Nanobody design review: plasmid stabilization system protein from Planctomycetota

Target sequence: MAEVVYAPEADDDLESIVGYIARDKPTAAREWLLKLRETCETIATQSGVGEERKGFGIPGCSSFSVGQYVVFFRPIEGGIEVSRVIHGSRDM

Starting nanobody, numbered sequentially along the chain: EVQLVESGGRLVRTGGSLRLSCAASGFISSIKLVGWFRQAPGKEREVVAAILVKFDIPTHASFVKGRFTISRDNAKNTVYLQMNSLKPEDTAVYYCAADRRISGRYAREFDYWGQGTQVTVSS

Backbone model:
Amino acid sequence: MAEVVYAPEADDDLESIVGYIARDKPTAAREWLLKLRETCETIATQSGVGEERKGFGIPGCSSFSVGQYVVFFRPIEGGIEVSRVIHGSRDM
Amino acid sequence: EVQLVESGGRLVRTGGSLRLSCAASGFISSIKLVGWFRQAPGKEREVVAAILVKFDIPTHASFVKGRFTISRDNAKNTVYLQMNSLKPEDTAVYYCAADRRISGRYAREFDYWGQGTQVTVSS
Repeated sequence: MAEVVYAPEADDDLESIVGYIARDKPTAAREWLLKLRETCETIATQSGVGEERKGFGIPGCSSFSVGQYVVFFRPIEGGIEVSRVIHGSRDM
Repeated sequence: EVQLVESGGRLVRTGGSLRLSCAASGFISSIKLVGWFRQAPGKEREVVAAILVKFDIPTHASFVKGRFTISRDNAKNTVYLQMNSLKPEDTAVYYCAADRRISGRYAREFDYWGQGTQVTVSS
């Protein structure tokens, strides 16, 4: 079974994002958080599969998008650690 | 330190209703998430519902959709679980739990736990 560990900074990121969305759209904030977690769990399952992943290091800039937010993560034994969750492009 | 005290568990008939209460005391300003869990004999503890305290955002497990509602009375530092249309399958010990992390909703180890309250639904 794959694990998803959230670093303290990622937990703070999640709280900030949920708060931002919830000011106007509480239901959307809830759905966003659920989708983010489900996506992380799916990625964690894939990261923990097979021999090709035992010695495989995901670079420190590994990422995945959920809506307009980017999840930064790295592999750990048994899953992934989410390091940050940041709004996609500041250049947009 | 946070203390959680559940109340309201009892025997009810199928189709009945019941409201559980969880009163929080101590250093409660640090709590971001409060949830209800249940554990039937021989089964793993499972989340029933949770609420993000700061934002008042509830979530419910799919198996209780439409039947159970988590809510909060901010003035009393109390979280409720309103249980309607009860089924024998809802028989379990129900636990209130609190966590200092918003991400803890999926974690199996919330920081603080109540002692549990027994809910029994008879045929």

All structures and outcomes here were computed predictions, not laboratory measurements.

1. The first mutant carried K54E + R101K. In the starting binder, K54 in CDR2 grazed target E15, and R101 in CDR3 lay against target D11. Predicted affinity went down, and the starting design remained the current lead. The mutant could not be placed on the target with confidence. A glutamate near E15 may have been repelled, although the mutations were not tested apart.

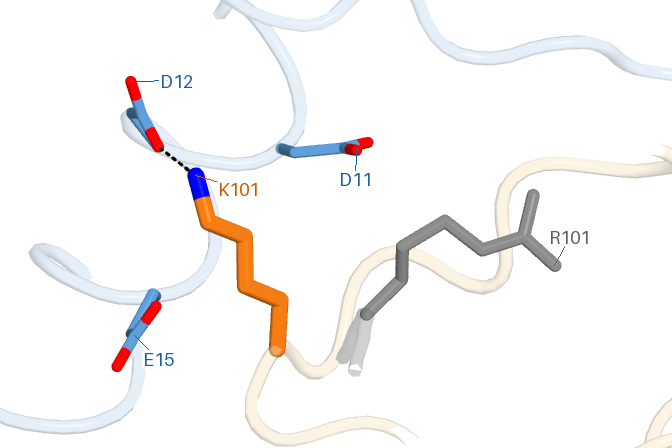
R101K beside target D11, D12 and E15, with the old side chain gray, the new one orange and target residues blue. These views use one predicted model apiece and draw its polar contacts as dashes; the text goes by what most predictions agree on, which may be fewer bonds.

2. L52W + R105K changed binder L52, which brushed target V18 and L33, and R105, which sat near the like-charged target R37. Against the current lead, the pair likely lost on binding. No reliable pose emerged. Tryptophan may have been too bulky, while lysine would have left the charge repulsion unresolved.

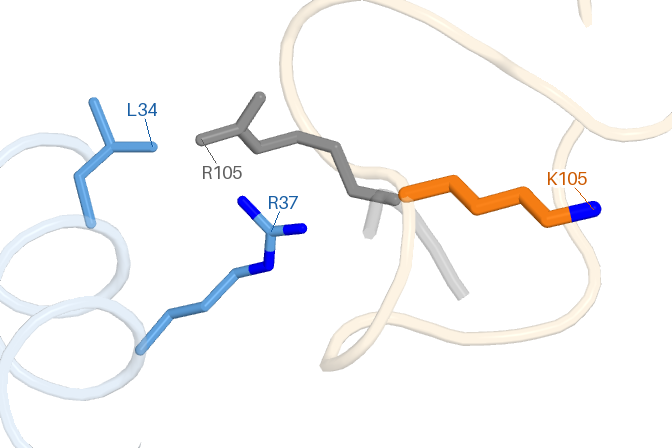
R105K with target L34 and R37.

3. K32E + T59R + S103Y involved all three binder loops. K32 formed a salt bridge with target E15, T59 rested on target R30, and S103 touched target Y6 and hydrogen-bonded to D11 and R37. Modelling placed the mutant below the current lead, with its position uncertain. Each mutation offered a possible cause: E32 and R59 would face like charges, and tyrosine could crowd the serine's site.

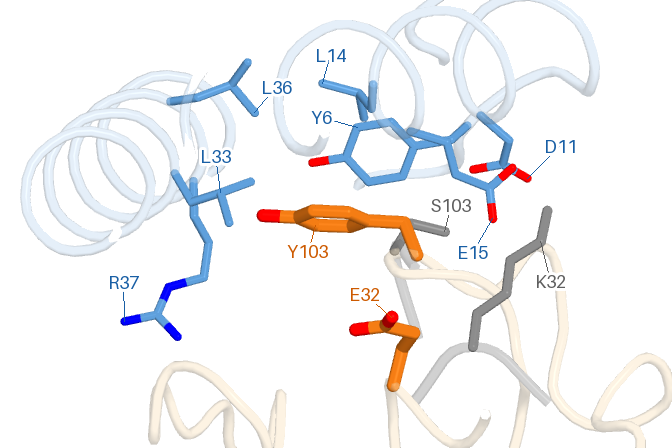
S103Y and K32E with target residues including Y6, D11, E15 and R37.

4. F55L + P58Q + R101H replaced binder F55, which covered target E15, V18 and G19, along with P58, whose backbone hydrogen-bonded to target R30, and R101, beside target D11. In silico, affinity declined relative to the current lead. The complex was not confidently modelled. Glycine leaves a flat patch on a helix, which leucine may have covered less well than an aromatic ring.

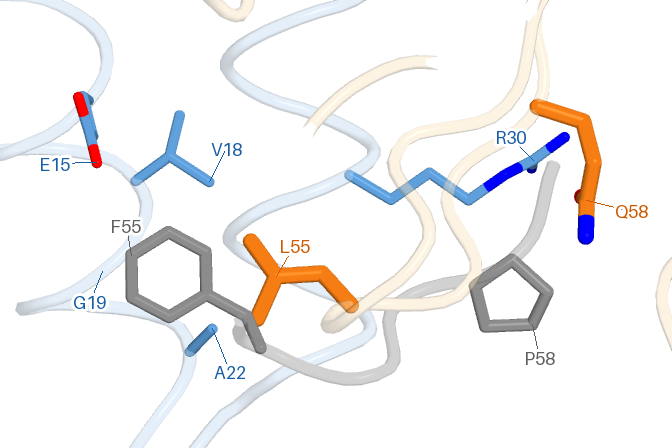
F55L and P58Q with target E15, V18, G19, A22 and R30.

5. T59V + I102P + R105Y altered binder T59, on target R30, and R105, near target R37, as well as I102, which lay against target L14 and E15 and made a backbone hydrogen bond to D11. Bearing these mutations, the binder was predicted to bind much less strongly. It had no dependable pose. Proline lacks a backbone NH to donate, making I102P a plausible cause.

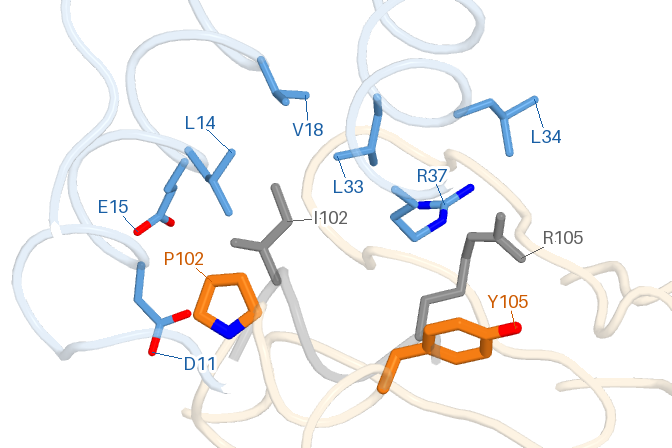
I102P and R105Y with target residues including D11, L14, E15 and R37.

6. I57A + I102K exchanged two binder isoleucines, I57 against target R30 and I102 against target L14 and E15. Computed affinity was far lower than the current lead's. No trustworthy contacts could be read. Shortening one hydrophobic side chain and putting a charge on the other probably weakened packing in both loops.

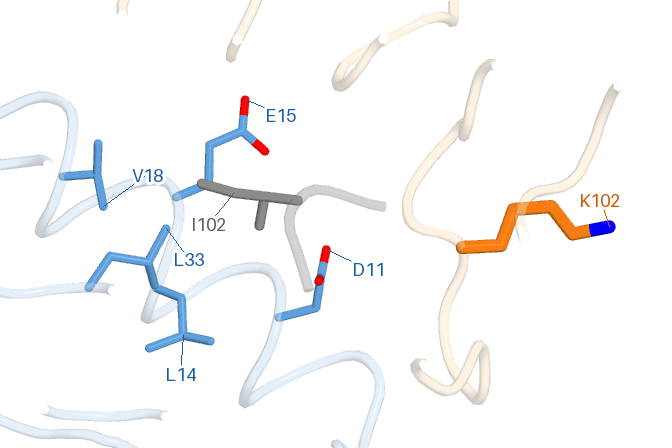
I102K laid onto the earlier design's pose, with target D11, L14, E15, V18 and L33.

7. F55S + I57E + R101Q changed the binder's ring over target E15, V18 and G19, and its contacts with target R30 and D11. Predicted affinity fell sharply, and the binding position was unresolved. Glutamate might have paired with R30, but any such benefit was apparently outweighed, perhaps by the loss of nonpolar surface from CDR2.

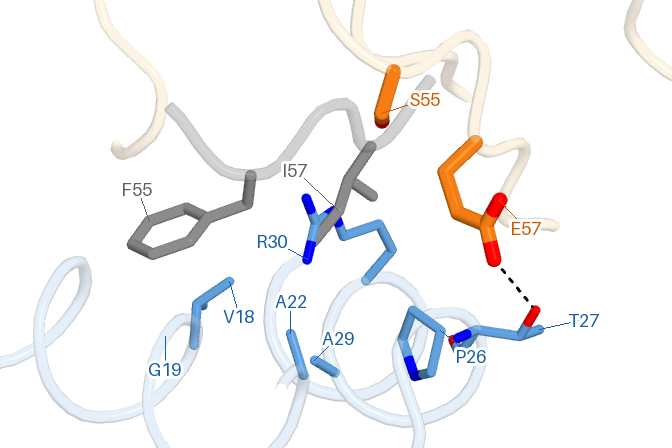
I57E and F55S with target residues including V18, G19, A22 and R30.

8. I57V + I102E returned to the binder isoleucines at target R30 and at target D11, L14 and E15. Against the current lead, the mutant likely lost on binding by a wide margin. No convincing complex was found. Valine was a modest change, so suspicion fell mainly on placing a glutamate between the acidic D11 and E15.

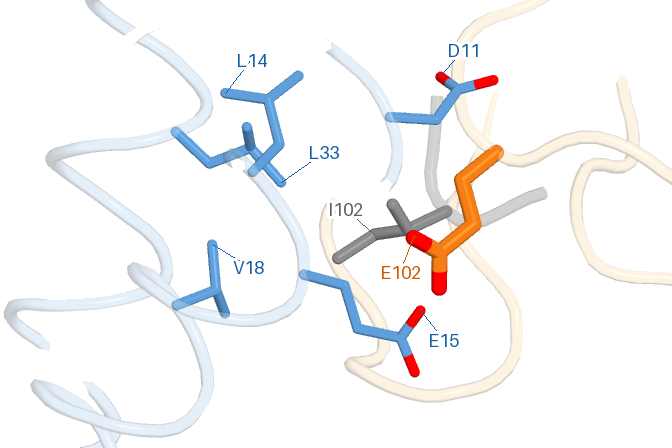
I102E with target D11, L14, E15, V18 and L33.

9. F55R + P58Q + R105I replaced binder F55, on target E15, V18 and G19, together with P58, bonded to target R30, and R105, near target R37. The prediction ranked it below the current lead and gave no firm pose. Removing the repulsion at R37 may not have compensated for the changes to CDR2.

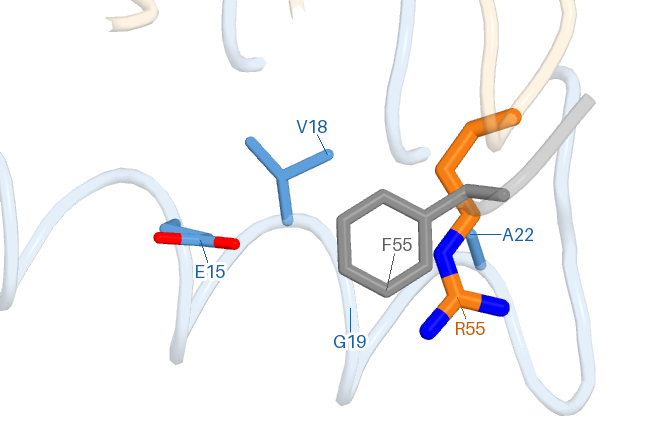
F55R with target E15, V18, G19 and A22.

10. F55Q + I57Y was confined to CDR2, where F55 lay over target E15, V18 and G19 and I57 met target R30. In silico, affinity declined steeply relative to the current lead. The binder's placement was uncertain. A ring at position 57 apparently could not stand in for the one removed from 55, and may have carried its own cost.

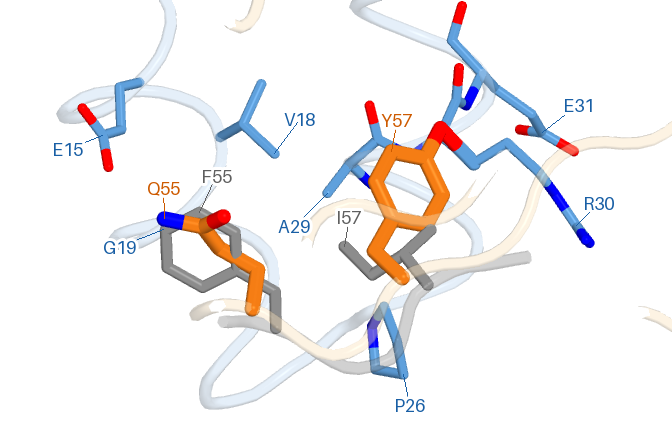
I57Y and F55Q with target residues including E15, V18, G19 and R30.

11. R101K + E109D preserved both charges. Binder R101 lay against target D11, while E109 had no consistent target contact. With this pair, the binder was predicted to bind more strongly, and it became the current lead. K101 still met D11, D109 stayed off the target, and the P58 backbone bond to target R30 disappeared. These contacts did not explain the gain. Lysine being tolerated at 101 did point toward K54E as the problem in mutant 1.

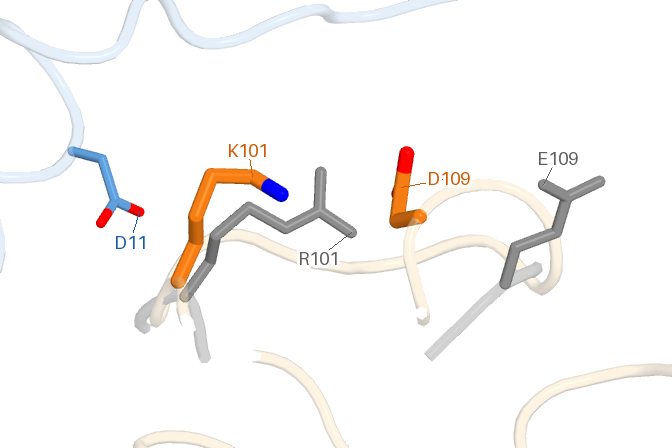
R101K and E109D with target D11.

12. L33R + D56N + R105Y came next. Binder L33 and D56 had no stable target contacts, while R105 now lay against the like-charged target R37 and formed a salt bridge with target E41. Computed affinity was higher, and all three mutations joined the current lead. Y105 packed against target Y6 and R37, binder Y106 gained contact with target E3, and R33 and N56 made no steady contact. A neutral ring probably relieved repulsion and added packing, although its contribution was not isolated.

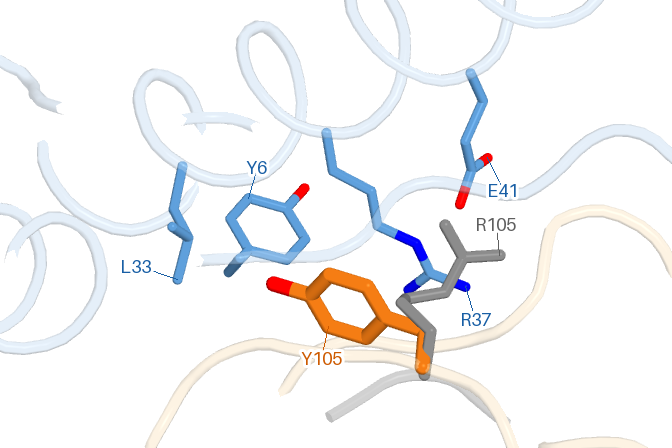
R105Y with target Y6, L33, R37 and E41.

13. V34M + Y106P changed binder V34, which had no regular target contact, and Y106, which rested on target E3. Modelling put the mutant far below the current lead. Neither new residue engaged the target steadily, and binder Y105 lost its contact with target Y6. Proline may have reshaped CDR3 enough to displace the neighbouring ring.

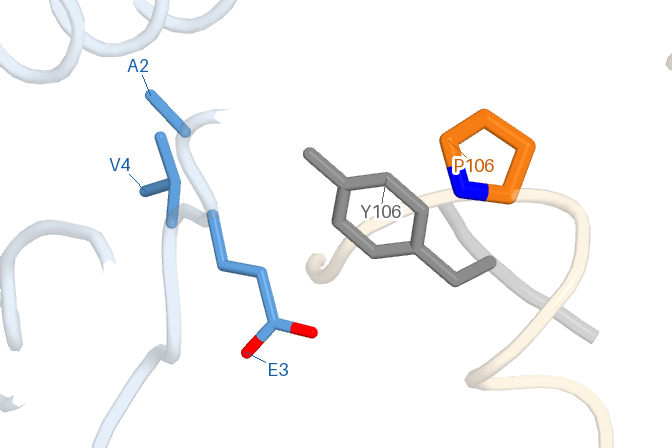
Y106P with target A2, E3 and V4.

14. F55Y + S103L + Y105W enlarged three binder residues. F55 covered target E15, V18 and G19, S103 touched target Y6 and hydrogen-bonded to D11, and Y105 met target Y6 and R37. Predicted affinity dropped heavily, with no reliable pose. Leucine could not reproduce the serine's side-chain hydrogen bond, and the added bulk may have crowded the interface.

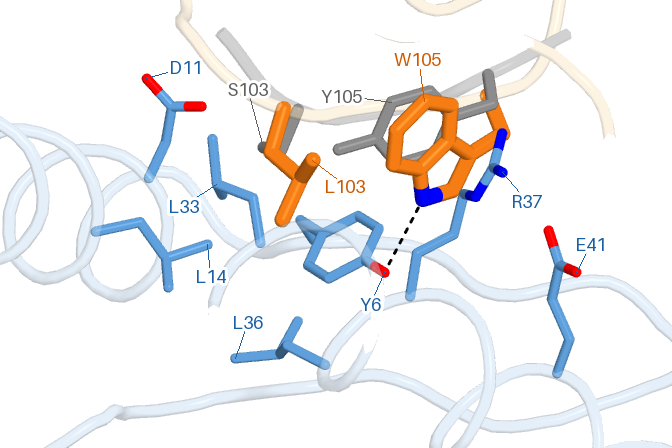
S103L and Y105W with target residues including Y6, D11, R37 and E41.

15. I57L + I102T + R108K altered binder I57, on target R30, I102, at target D11, L14 and E15, and R108, which formed a salt bridge with target E3. Against the current lead, this set likely lost a great deal of binding. Its contacts could not be established. The mutations were chemically modest, which suggested that exact shape or hydrophobicity mattered at one or more of these sites.

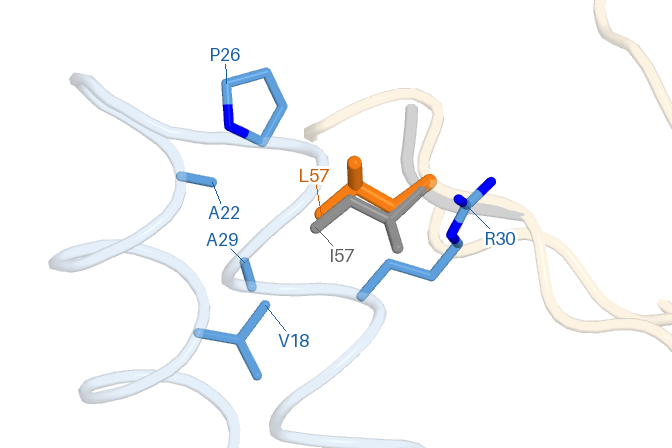
I57L laid onto the earlier design's pose, with target V18, A22, P26, A29 and R30.

16. I57Y + Y105L + Y106R replaced binder I57 at target R30, Y105 at target Y6 and R37, and Y106 at target E3. The calculation placed it far beneath the current lead. Y57 touched target A29 and R30 and hydrogen-bonded to the P26 backbone, while R106 reached target M1 and A2 and formed a salt bridge with E41. Binder I102 also gained a backbone bond to target R37. However, L105 only grazed R37, binder R33 brought a like charge near it, and F55 lost contact with target E15. These costs seemingly outweighed the new bonds.

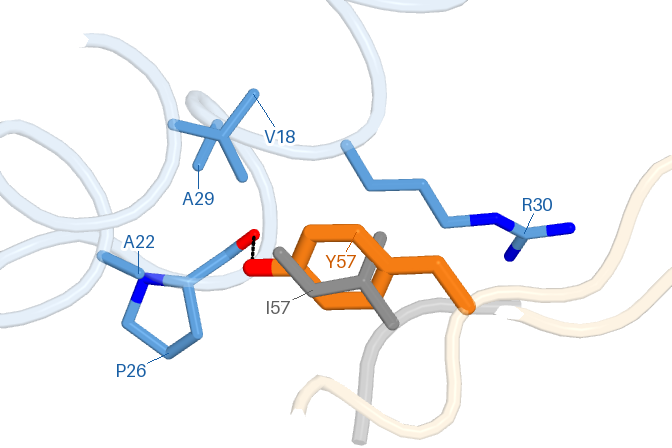
I57Y with target V18, A22, P26, A29 and R30.

17. K32R + Y105F changed binder K32, which both packed and formed a salt bridge with target E15, and Y105, against target Y6 and R37. In silico, affinity fell far short of the current lead's. R32 kept the salt bridge without the packing, and F105 kept R37 but lost Y6. Retaining charge and aromaticity was apparently not enough without the same close fit.

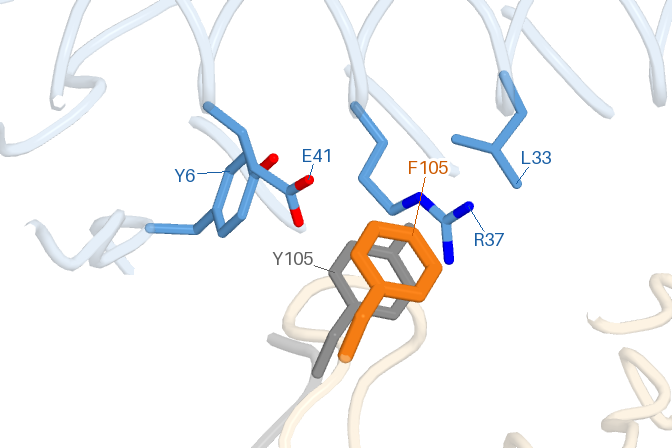
Y105F with target Y6, L33, R37 and E41.

18. V34M + D99S + F110Y changed three binder residues with no persistent target contact. Predicted affinity was higher, and the mutant became the current lead. The new residues also stayed off the target, but binder Y106 gained a hydrogen bond to target E41, and R108 gained one to the target V4 backbone. Packing was lost between T59 and target L34, I102 and target L14, and Y106 and target E3. An indirect adjustment of CDR3 was a plausible explanation. The presence of V34M here also made Y106P the likelier cause of the loss in mutant 13.

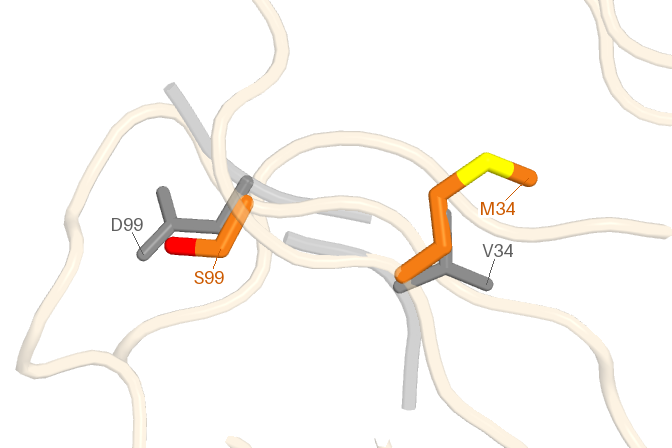
V34M and D99S, with no target residue close enough to be drawn.

Mutant 18 was the best design overall, with predicted binding far better than the start. It carried L33R + V34M + D56N + D99S + R101K + R105Y + E109D + F110Y.

Final sequence: EVQLVESGGRLVRTGGSLRLSCAASGFISSIKRMGWFRQAPGKEREVVAAILVKFNIPTHASFVKGRFTISRDNAKNTVYLQMNSLKPEDTAVYYCAASRKISGYYARDYDYWGQGTQVTVSS

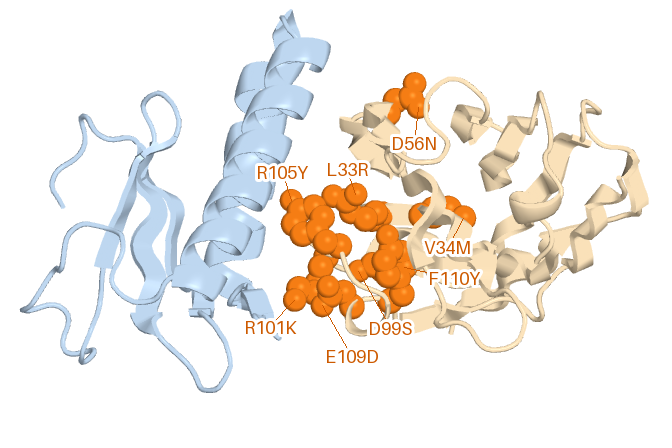
The whole final complex, with the target pale blue, the binder pale orange and side chains that differ from the start as orange spheres.

The predictions favored a binder that preserved its fit along the target helix from D11 to G19. That meant lysine at binder position 32 to pair with target E15, and phenylalanine at 55 over target E15, V18 and G19. In CDR3, it meant isoleucine at 102, with its backbone bonded to target D11, and a small hydrogen-bonding serine at 103, with lysine accepted at 101. Binder I57 and T59 supplied the packing against target R30.

Around the target's first strand and its R37 and E41, the preferred design had tyrosine at binder position 105 against target Y6 and R37, tyrosine at 106 bonded to target E41, and arginine at 108 along target E3 and V4. Every predicted gain included mutations outside the direct contacts, so supporting positions appeared worth varying.

The predictions disfavored mutants with acidic residues near target D11 and E15, proline at binder 102 or 106, bulk at 103, or any tested replacement of binder K32, F55, I57, I102 or Y105. Because mutations were always made in groups, these preferences for individual positions remained inferences.